Researcher: Here is a 94-residue minibinder set against the small subunit of exodeoxyribonuclease 7 from Desulfuromonadales. How does the starting design sit?
Target: MAKQANFETALHTLEEVVDSLENADLSLEDALSTFEQGVASAVRCQKLLQKVETQVEILLKKQDKTFTTEKFQE
Starting design: HKLKRFLKRQLRNFKKFIKVLKKDSKTNNKIIKIIEELIEAMEEYLGYDDKESEDARKKKKEIKKLEKKLDKNKKKAKKLRKEEKKLLKLILNQ

Here is the predicted structure of the unmutated complex.
Amino acid sequence: MAKQANFETALHTLEEVVDSLENADLSLEDALSTFEQGVASAVRCQKLLQKVETQVEILLKKQDKTFTTEKFQE
Amino acid sequence: HKLKRFLKRQLRNFKKFIKVLKKDSKTNNKIIKIIEELIEAMEEYLGYDDKESEDARKKKKEIKKLEKKLDKNKKKAKKLRKEEKKLLKLILNQ
Repeated sequence: MAKQANFETALHTLEEVVDSLENADLSLEDALSTFEQGVASAVRCQKLLQKVETQVEILLKKQDKTFTTEKFQE
Repeated sequence: HKLKRFLKRQLRNFKKFIKVLKKDSKTNNKIIKIIEELIEAMEEYLGYDDKESEDARKKKKEIKKLEKKLDKNKKKAKKLRKEEKKLLKLILNQ
């Protein structure tokens, strides 16, 4: 599973929303729909980065565990 | 006019959010790389019979440099995460 690809896809979607809202001549209905898509993509981006932070915490625990395995001292 | 101002404000918030997200992603990737380098260096250090040898002391110095770099990037990521939460709150509450 490509977790980084999921974040890049969600980020790309958010960038497309910005481009549409900025450059397209949208009806009110289309502008509101596009905005709602942007909100969903922003929430998804945040959730995906939260997963990366969890992965970082797992790696930090692994690093700490490696250091504490030194038991050869008297 | 209210709606147009609302959409302009949200567009500005989305642009800021994208910039912070890109920086946070880069910082987290850097942190992961540093941790991987740290684990390798620590395993190498633990493998030396003489922890006071020149090779062991050199490796310990490398570990200290990596720990400092890790701390710097962890602080940066924490600041970026705070800004992300602030911006998302603005996006959701307007």

Modeller: These are computer predictions of binding, taken from a model's interface score; nothing here is measured. The binder is mostly two long helices, and helix 1 carries most of the modelled contacts. Its F14 and F17 lie on a greasy stretch of the target that includes L14, V18, F35 and A42. Charges frame that stretch: the binder's K15 pairs with the target's E22, K22 with E15, and R81 on helix 2 with E53. This is the first working design.

Researcher: Take L7I/L88I, one leucine on each helix. What happens?

Modeller: The calculation sees no real change, so the working design stays. L7 packs against the target's F35, while I7 only grazes L21 and A31. On helix 2, I88 keeps A42 and Q46 and adds V43. Both edits preserve greasy character, which may be why little shifts.

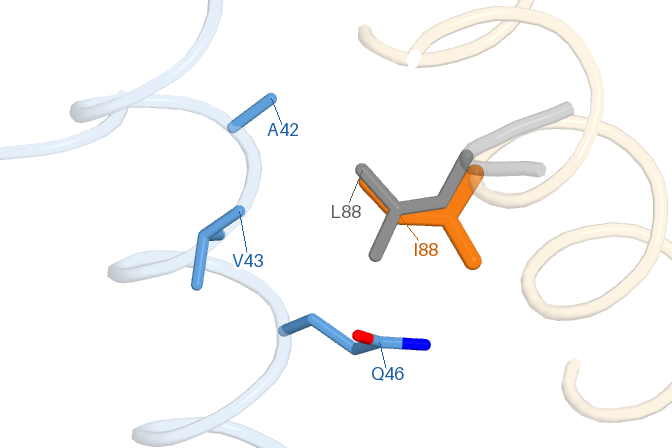
Close-up of L88I beside the target's A42, V43 and Q46, with the old side chain gray, the new one orange and the target's residues blue. Only one of the repeated predictions is pictured each time, with dashes for its possible hydrogen bonds; the text counts only contacts that most of the models share.

Researcher: Next is F6W/R81A. F6 faces the target's F35, and R81 pairs with E53.

Modeller: Predicted binding holds level, and neither edit is kept. W6 still packs on F35, one aromatic ring replacing another. A81 loses the salt bridge and hardly meets E53, so that charge pair seems to contribute little here.

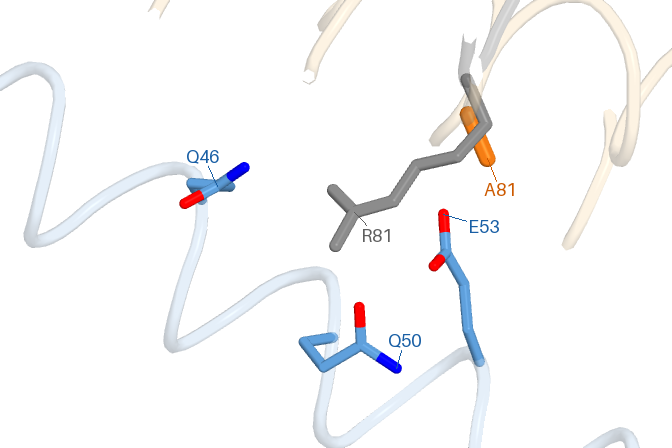
Close-up of R81A near the target's Q46, Q50 and E53.

Researcher: What about F17W/L46R? F17 sits mid-helix, and L46 near the end of helix 1.

Modeller: The variant is disfavored by the calculation, and the working design stands. F17 touches the target's L14 and A42; W17 keeps A42, picks up Q46 and loses L14. R46 gives up L46's contact with E70 and finds no steady replacement. The larger tryptophan may fit less well beside L14, but the two edits can't be separated.

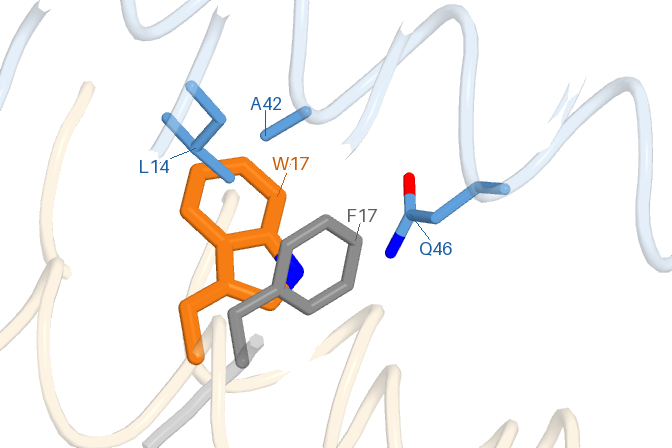
Close-up of F17W near the target's L14, A42 and Q46.

Researcher: And F14M/M42Q, both on helix 1?

Modeller: The modelled interface improves, and both edits carry forward into the working design. M14 keeps the target's F35, G38 and V39 but drops F14's contacts with L14, V17, V18 and L21. Q42 keeps M42's contact with F67 and adds a hydrogen bond with Q63. Polar glutamine plausibly suits polar Q63, though the pair doesn't show which edit helps.

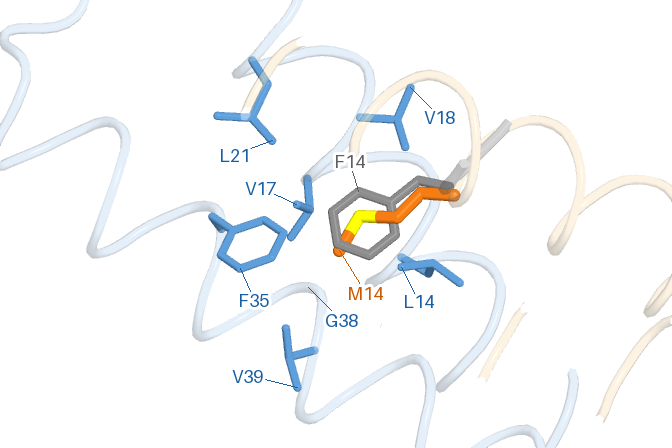
Close-up of F14M among the target's L14, V17, V18, L21, F35, G38 and V39.

Researcher: On that design, what does L3F/I91V do?

Modeller: It is expected neither to help nor to hurt, so it is set aside. F3 keeps L3's contacts with the target's L28 and L32 and adds A31. V91, like I91, lies only lightly against F35 and V39. Both positions stay greasy, consistent with a flat result.

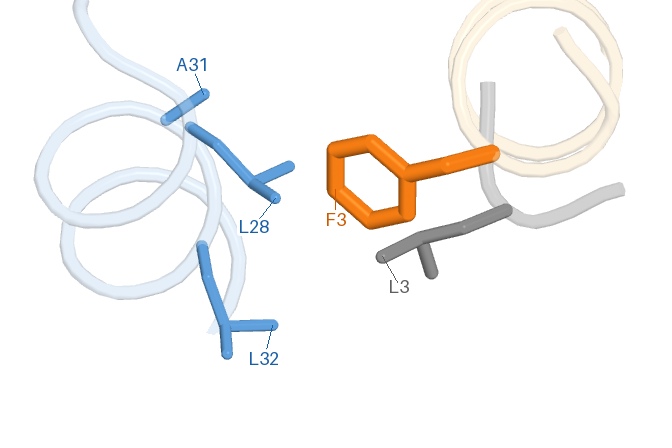
Close-up of L3F against the target's L28, A31 and L32.

Researcher: F6I/R81A puts a branched aliphatic side chain at position 6. The outcome?

Modeller: Predicted affinity is about unchanged, and the working design remains. I6 loses F6's steady contact with the target's F35, and A81 again gives up the salt bridge with E53. The interface apparently doesn't lean heavily on either contact.

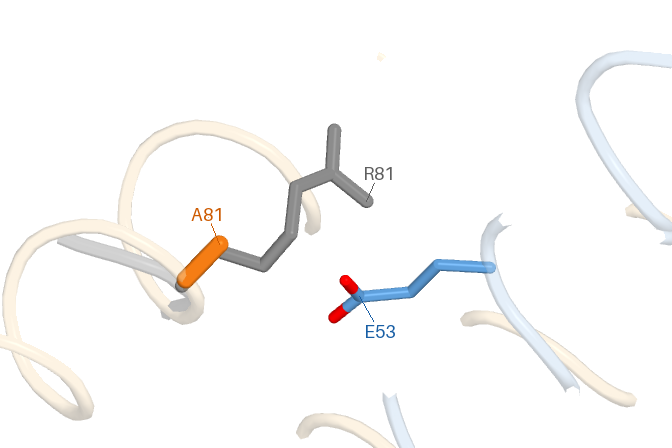
Close-up of R81A beside the target's E53.

Researcher: Q42V/I63M changes two residues near the target's F67. How does it fare?

Modeller: It is predicted to diminish binding, so neither edit is kept. V42 still packs on F67 but loses Q42's hydrogen bond with the target's Q63. On helix 2, M63 loses I63's contact with F67. Valine can't replace glutamine's polar link, a likely part of the cost, though I63M may share it.

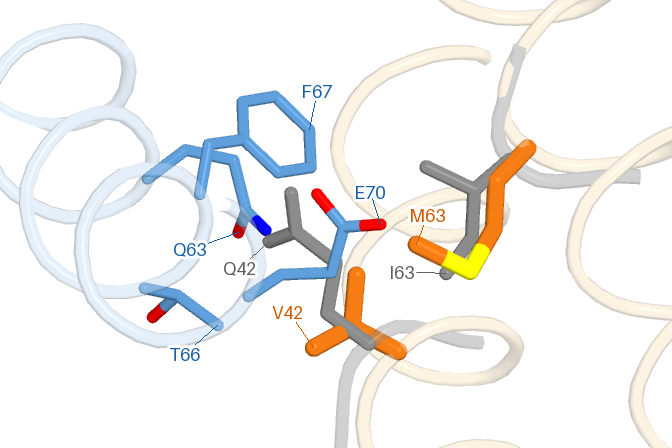
Close-up of Q42V and I63M near the target's Q63, T66, F67 and E70.

Researcher: I32W/I35V enlarges one greasy side chain and trims another. Does it matter?

Modeller: Not noticeably, by the calculation, and the working design stays. W32 keeps I32's contact with the target's V56 and reaches V52 and L59 too. V35 holds I35's contacts with L59 and L60. This greasy area seems to accept either size, at least with the two edits together.

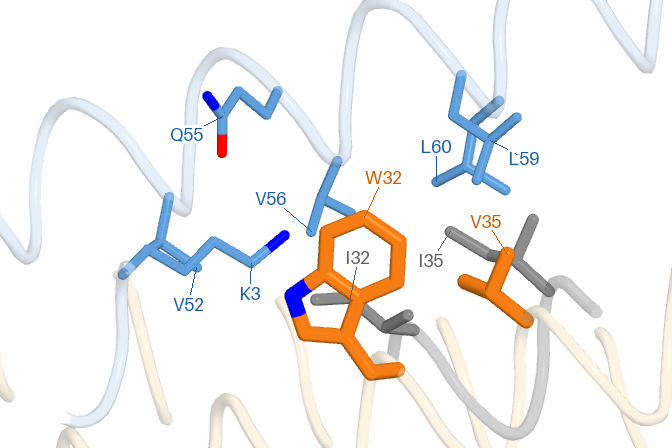
Close-up of I32W and I35V near the target's K3, V52, Q55, V56, L59 and L60.

Researcher: Then Q42E/L46K, a charge at each of two positions?

Modeller: The prediction barely moves, and the edits are dropped. E42 keeps the hydrogen bond with the target's Q63 but loses the packing on F67. K46 lacks L46's contact with E70. Keeping a polar partner for Q63 may offset the lost packing.

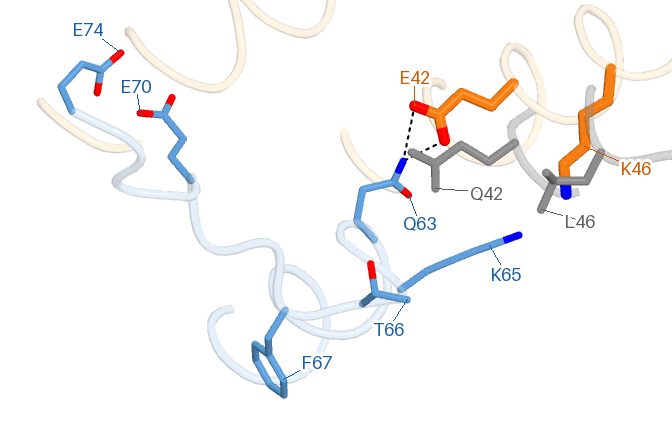
Close-up of Q42E and L46K near the target's Q63, K65, T66, F67, E70 and E74.

Researcher: L11K/F17R puts two positive charges on the inner face of helix 1. What follows?

Modeller: The calculation strongly disfavors it, and the working design is unchanged. L11 packs on the target's V18, L21 and E22; K11 loses V18. F17 touches L14 and A42, while R17 keeps only A42. Charge probably sits poorly against these greasy residues, but the drop belongs to the pair.

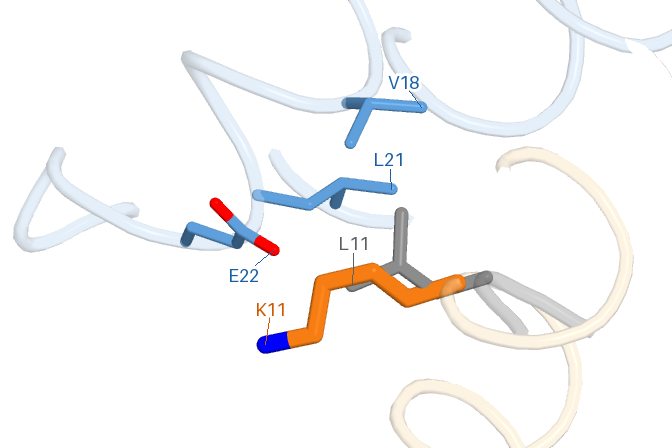
Close-up of L11K beside the target's V18, L21 and E22.

Researcher: I18V/D24L trims one side chain and removes a negative charge. Any effect?

Modeller: None that stands out, so the working design holds. V18 keeps the target's L11, L14 and E15 but loses I18's contact with the target's own V18. L24 packs on L49 as D24 does, without D24's like charge near E53. Relieving that repulsion brings no visible gain in this pairing.

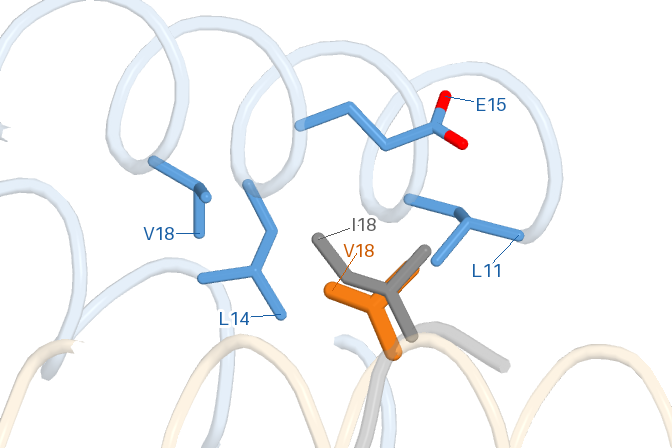
Close-up of I18V near the target's L11, L14, E15 and V18.

Researcher: How about S25Q/R81N?

Modeller: The modelled interface neither improves nor deteriorates clearly, and both edits are left out. S25 packs on the target's F7 and hydrogen-bonds with Q4; Q25 keeps F7 and bonds with E8 instead. N81 trades R81's salt bridge with E53 for a hydrogen bond. One polar contact stands in for another at both sites.

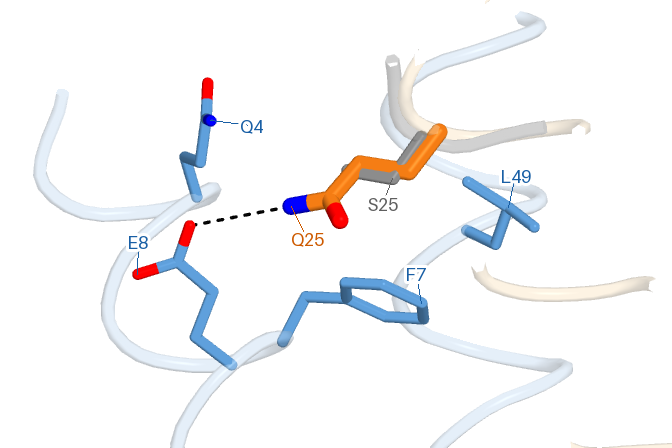
Close-up of S25Q near the target's Q4, F7, E8 and L49.

Researcher: E67A/I91H sits entirely on helix 2. Which way does it go?

Modeller: It is expected to reduce affinity sharply, so the working design stays. H91 packs on the target's F35, where I91 only brushes F35 and V39. A67 loses E67's faint touch on F67. The contacts don't account for so large a drop; histidine's polarity in a greasy spot is one possible reason.

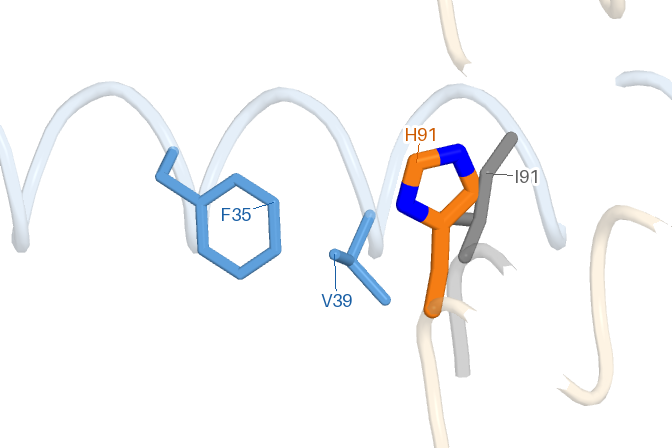
Close-up of I91H near the target's F35 and V39.

Researcher: And I39L/Q42G, near the far end of helix 1?

Modeller: Predicted binding falls heavily, and neither edit is adopted. L39 still packs on the target's Q63, as I39 does. G42 has no side chain to hold Q63 or F67, and the modelled pose shifts. The missing glutamine is a likely contributor, though the pair isn't separated.

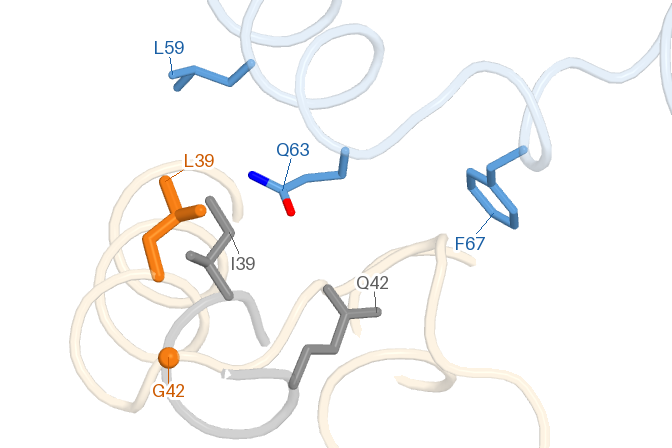
Close-up of I39L and Q42G near the target's L59, Q63 and F67.

Researcher: L7E/L11R places opposite charges one helical turn apart. The result?

Modeller: It is strongly disfavored, and the working design stands. E7 loses L7's packing on the target's L32 and F35, only skimming L21. R11 keeps L21 and E22 but loses V18. Charges replacing greasy side chains probably cost contact here, with the share of each edit unknown.

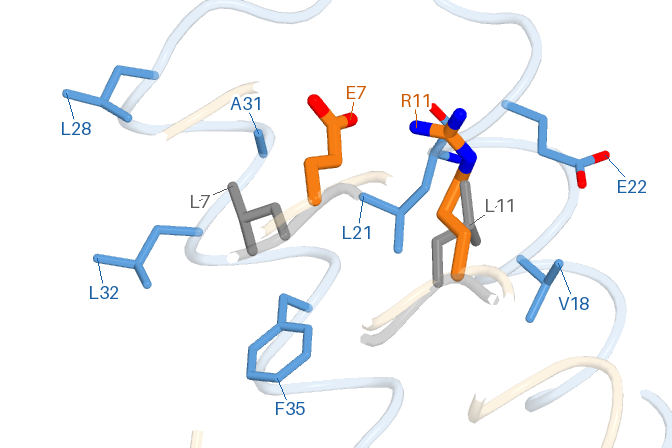
Close-up of L7E and L11R near the target's V18, L21, E22, L28, A31, L32 and F35.

Researcher: L11T/E84R changes position 11 again, plus a helix 2 residue near the target's E53. What now?

Modeller: This variant is expected to enhance affinity, and both edits join the working design. T11 keeps only E22 of L11's contacts, losing V18 and L21. E84 sits near E53 with like charge; R84 forms a salt bridge with E53, hydrogen-bonds with Q46 and packs on Q46 and L49. Swapping repulsion for attraction is a plausible gain, though L11T isn't tested alone.

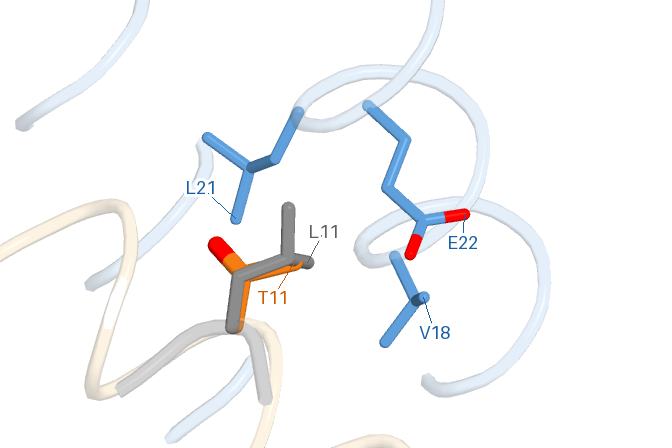
Close-up of L11T near the target's V18, L21 and E22.

Researcher: With those in place, what does S25N/I91R do?

Modeller: It is predicted to hurt binding, and the working design stays. N25 keeps S25's packing on the target's F7, adding L49 and a hydrogen bond with Q4. R91 packs on V39, but M14 loses its own contact with V39 and L88 loses A42. A charge at 91 may disturb its greasy surroundings.

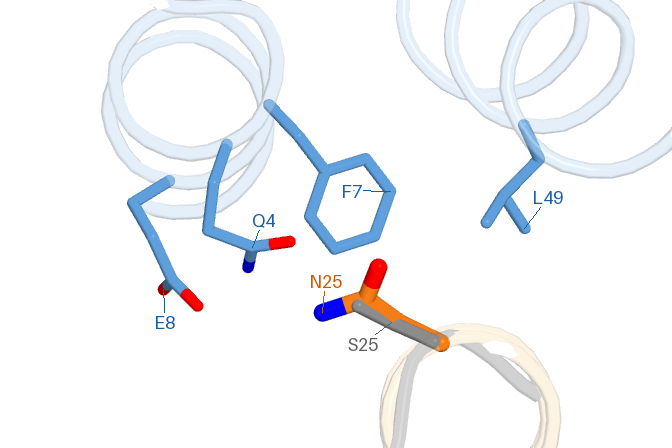
Close-up of S25N near the target's Q4, F7, E8 and L49.

Researcher: K22D/I32Y reverses a charge and adds an aromatic ring. How does it do?

Modeller: The calculation disfavors it by a wide margin, and neither edit is kept. In the working design, K22 packs on the target's L11 and pairs with E15, while I32 packs on V56 and L59. The model gives no trustworthy placement for the variant, so its new contacts can't be read. D22 would bring like charge towards E15, a possible cause, but I32Y is untested alone.

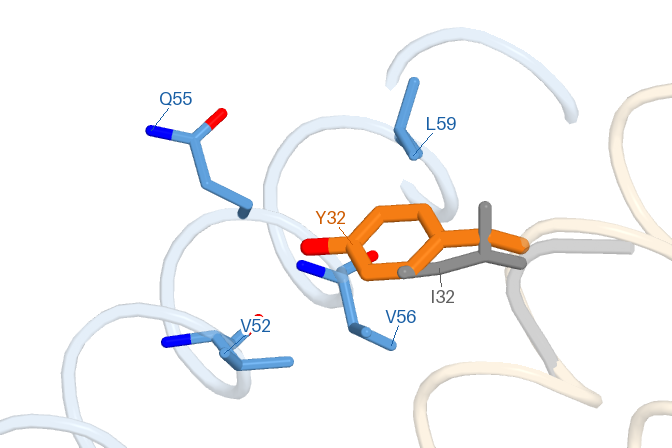
Close-up of I32Y, laid onto the earlier design's pose, near the target's V52, Q55, V56 and L59.

Researcher: Which design is the overall best?

Modeller: The working design carrying F14M/M42Q and L11T/E84R. It is predicted to bind far better than the starting design, with a confident modelled interface.
Final design: HKLKRFLKRQTRNMKKFIKVLKKDSKTNNKIIKIIEELIEAQEEYLGYDDKESEDARKKKKEIKKLEKKLDKNKKKAKKLRKERKKLLKLILNQ

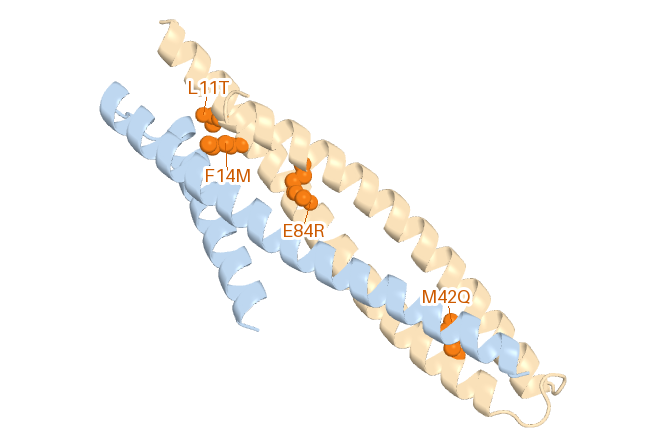
The whole final complex, with the target pale blue, the binder pale orange and the side chains that differ from the start as orange spheres.

Researcher: So what does this target want from a binder?

Modeller: The predictions favor a mostly greasy helix 1 along the target's helices. L3, F6 and L7 meet the region of L28, L32 and F35; F17, I18 and L21 cover L11, L14 and A42; I32 and I35 reach V56, L59 and L60. Swaps between greasy side chains at 3, 6, 7, 18, 32 and 35 change little, but F17 looks worth keeping, since tryptophan and arginine both appear in disfavored pairs.

Position 42 wants a polar side chain that can bond with the target's Q63: glutamine is in a favored pair and glutamate in a neutral one, while valine and glycine come in disfavored pairs. Around the target's acidic residues, positive charge makes sense: K15 for E22, K22 for E15, R84 for E53. Yet R81 seems dispensable, as alanine and asparagine there leave predictions level.

What to avoid is charge at 7, 11 or 17, and histidine or arginine at 91, where valine is tolerated. Position 11 does accept threonine alongside E84R. Since every variant joins two edits, these remain leads, not proven single effects.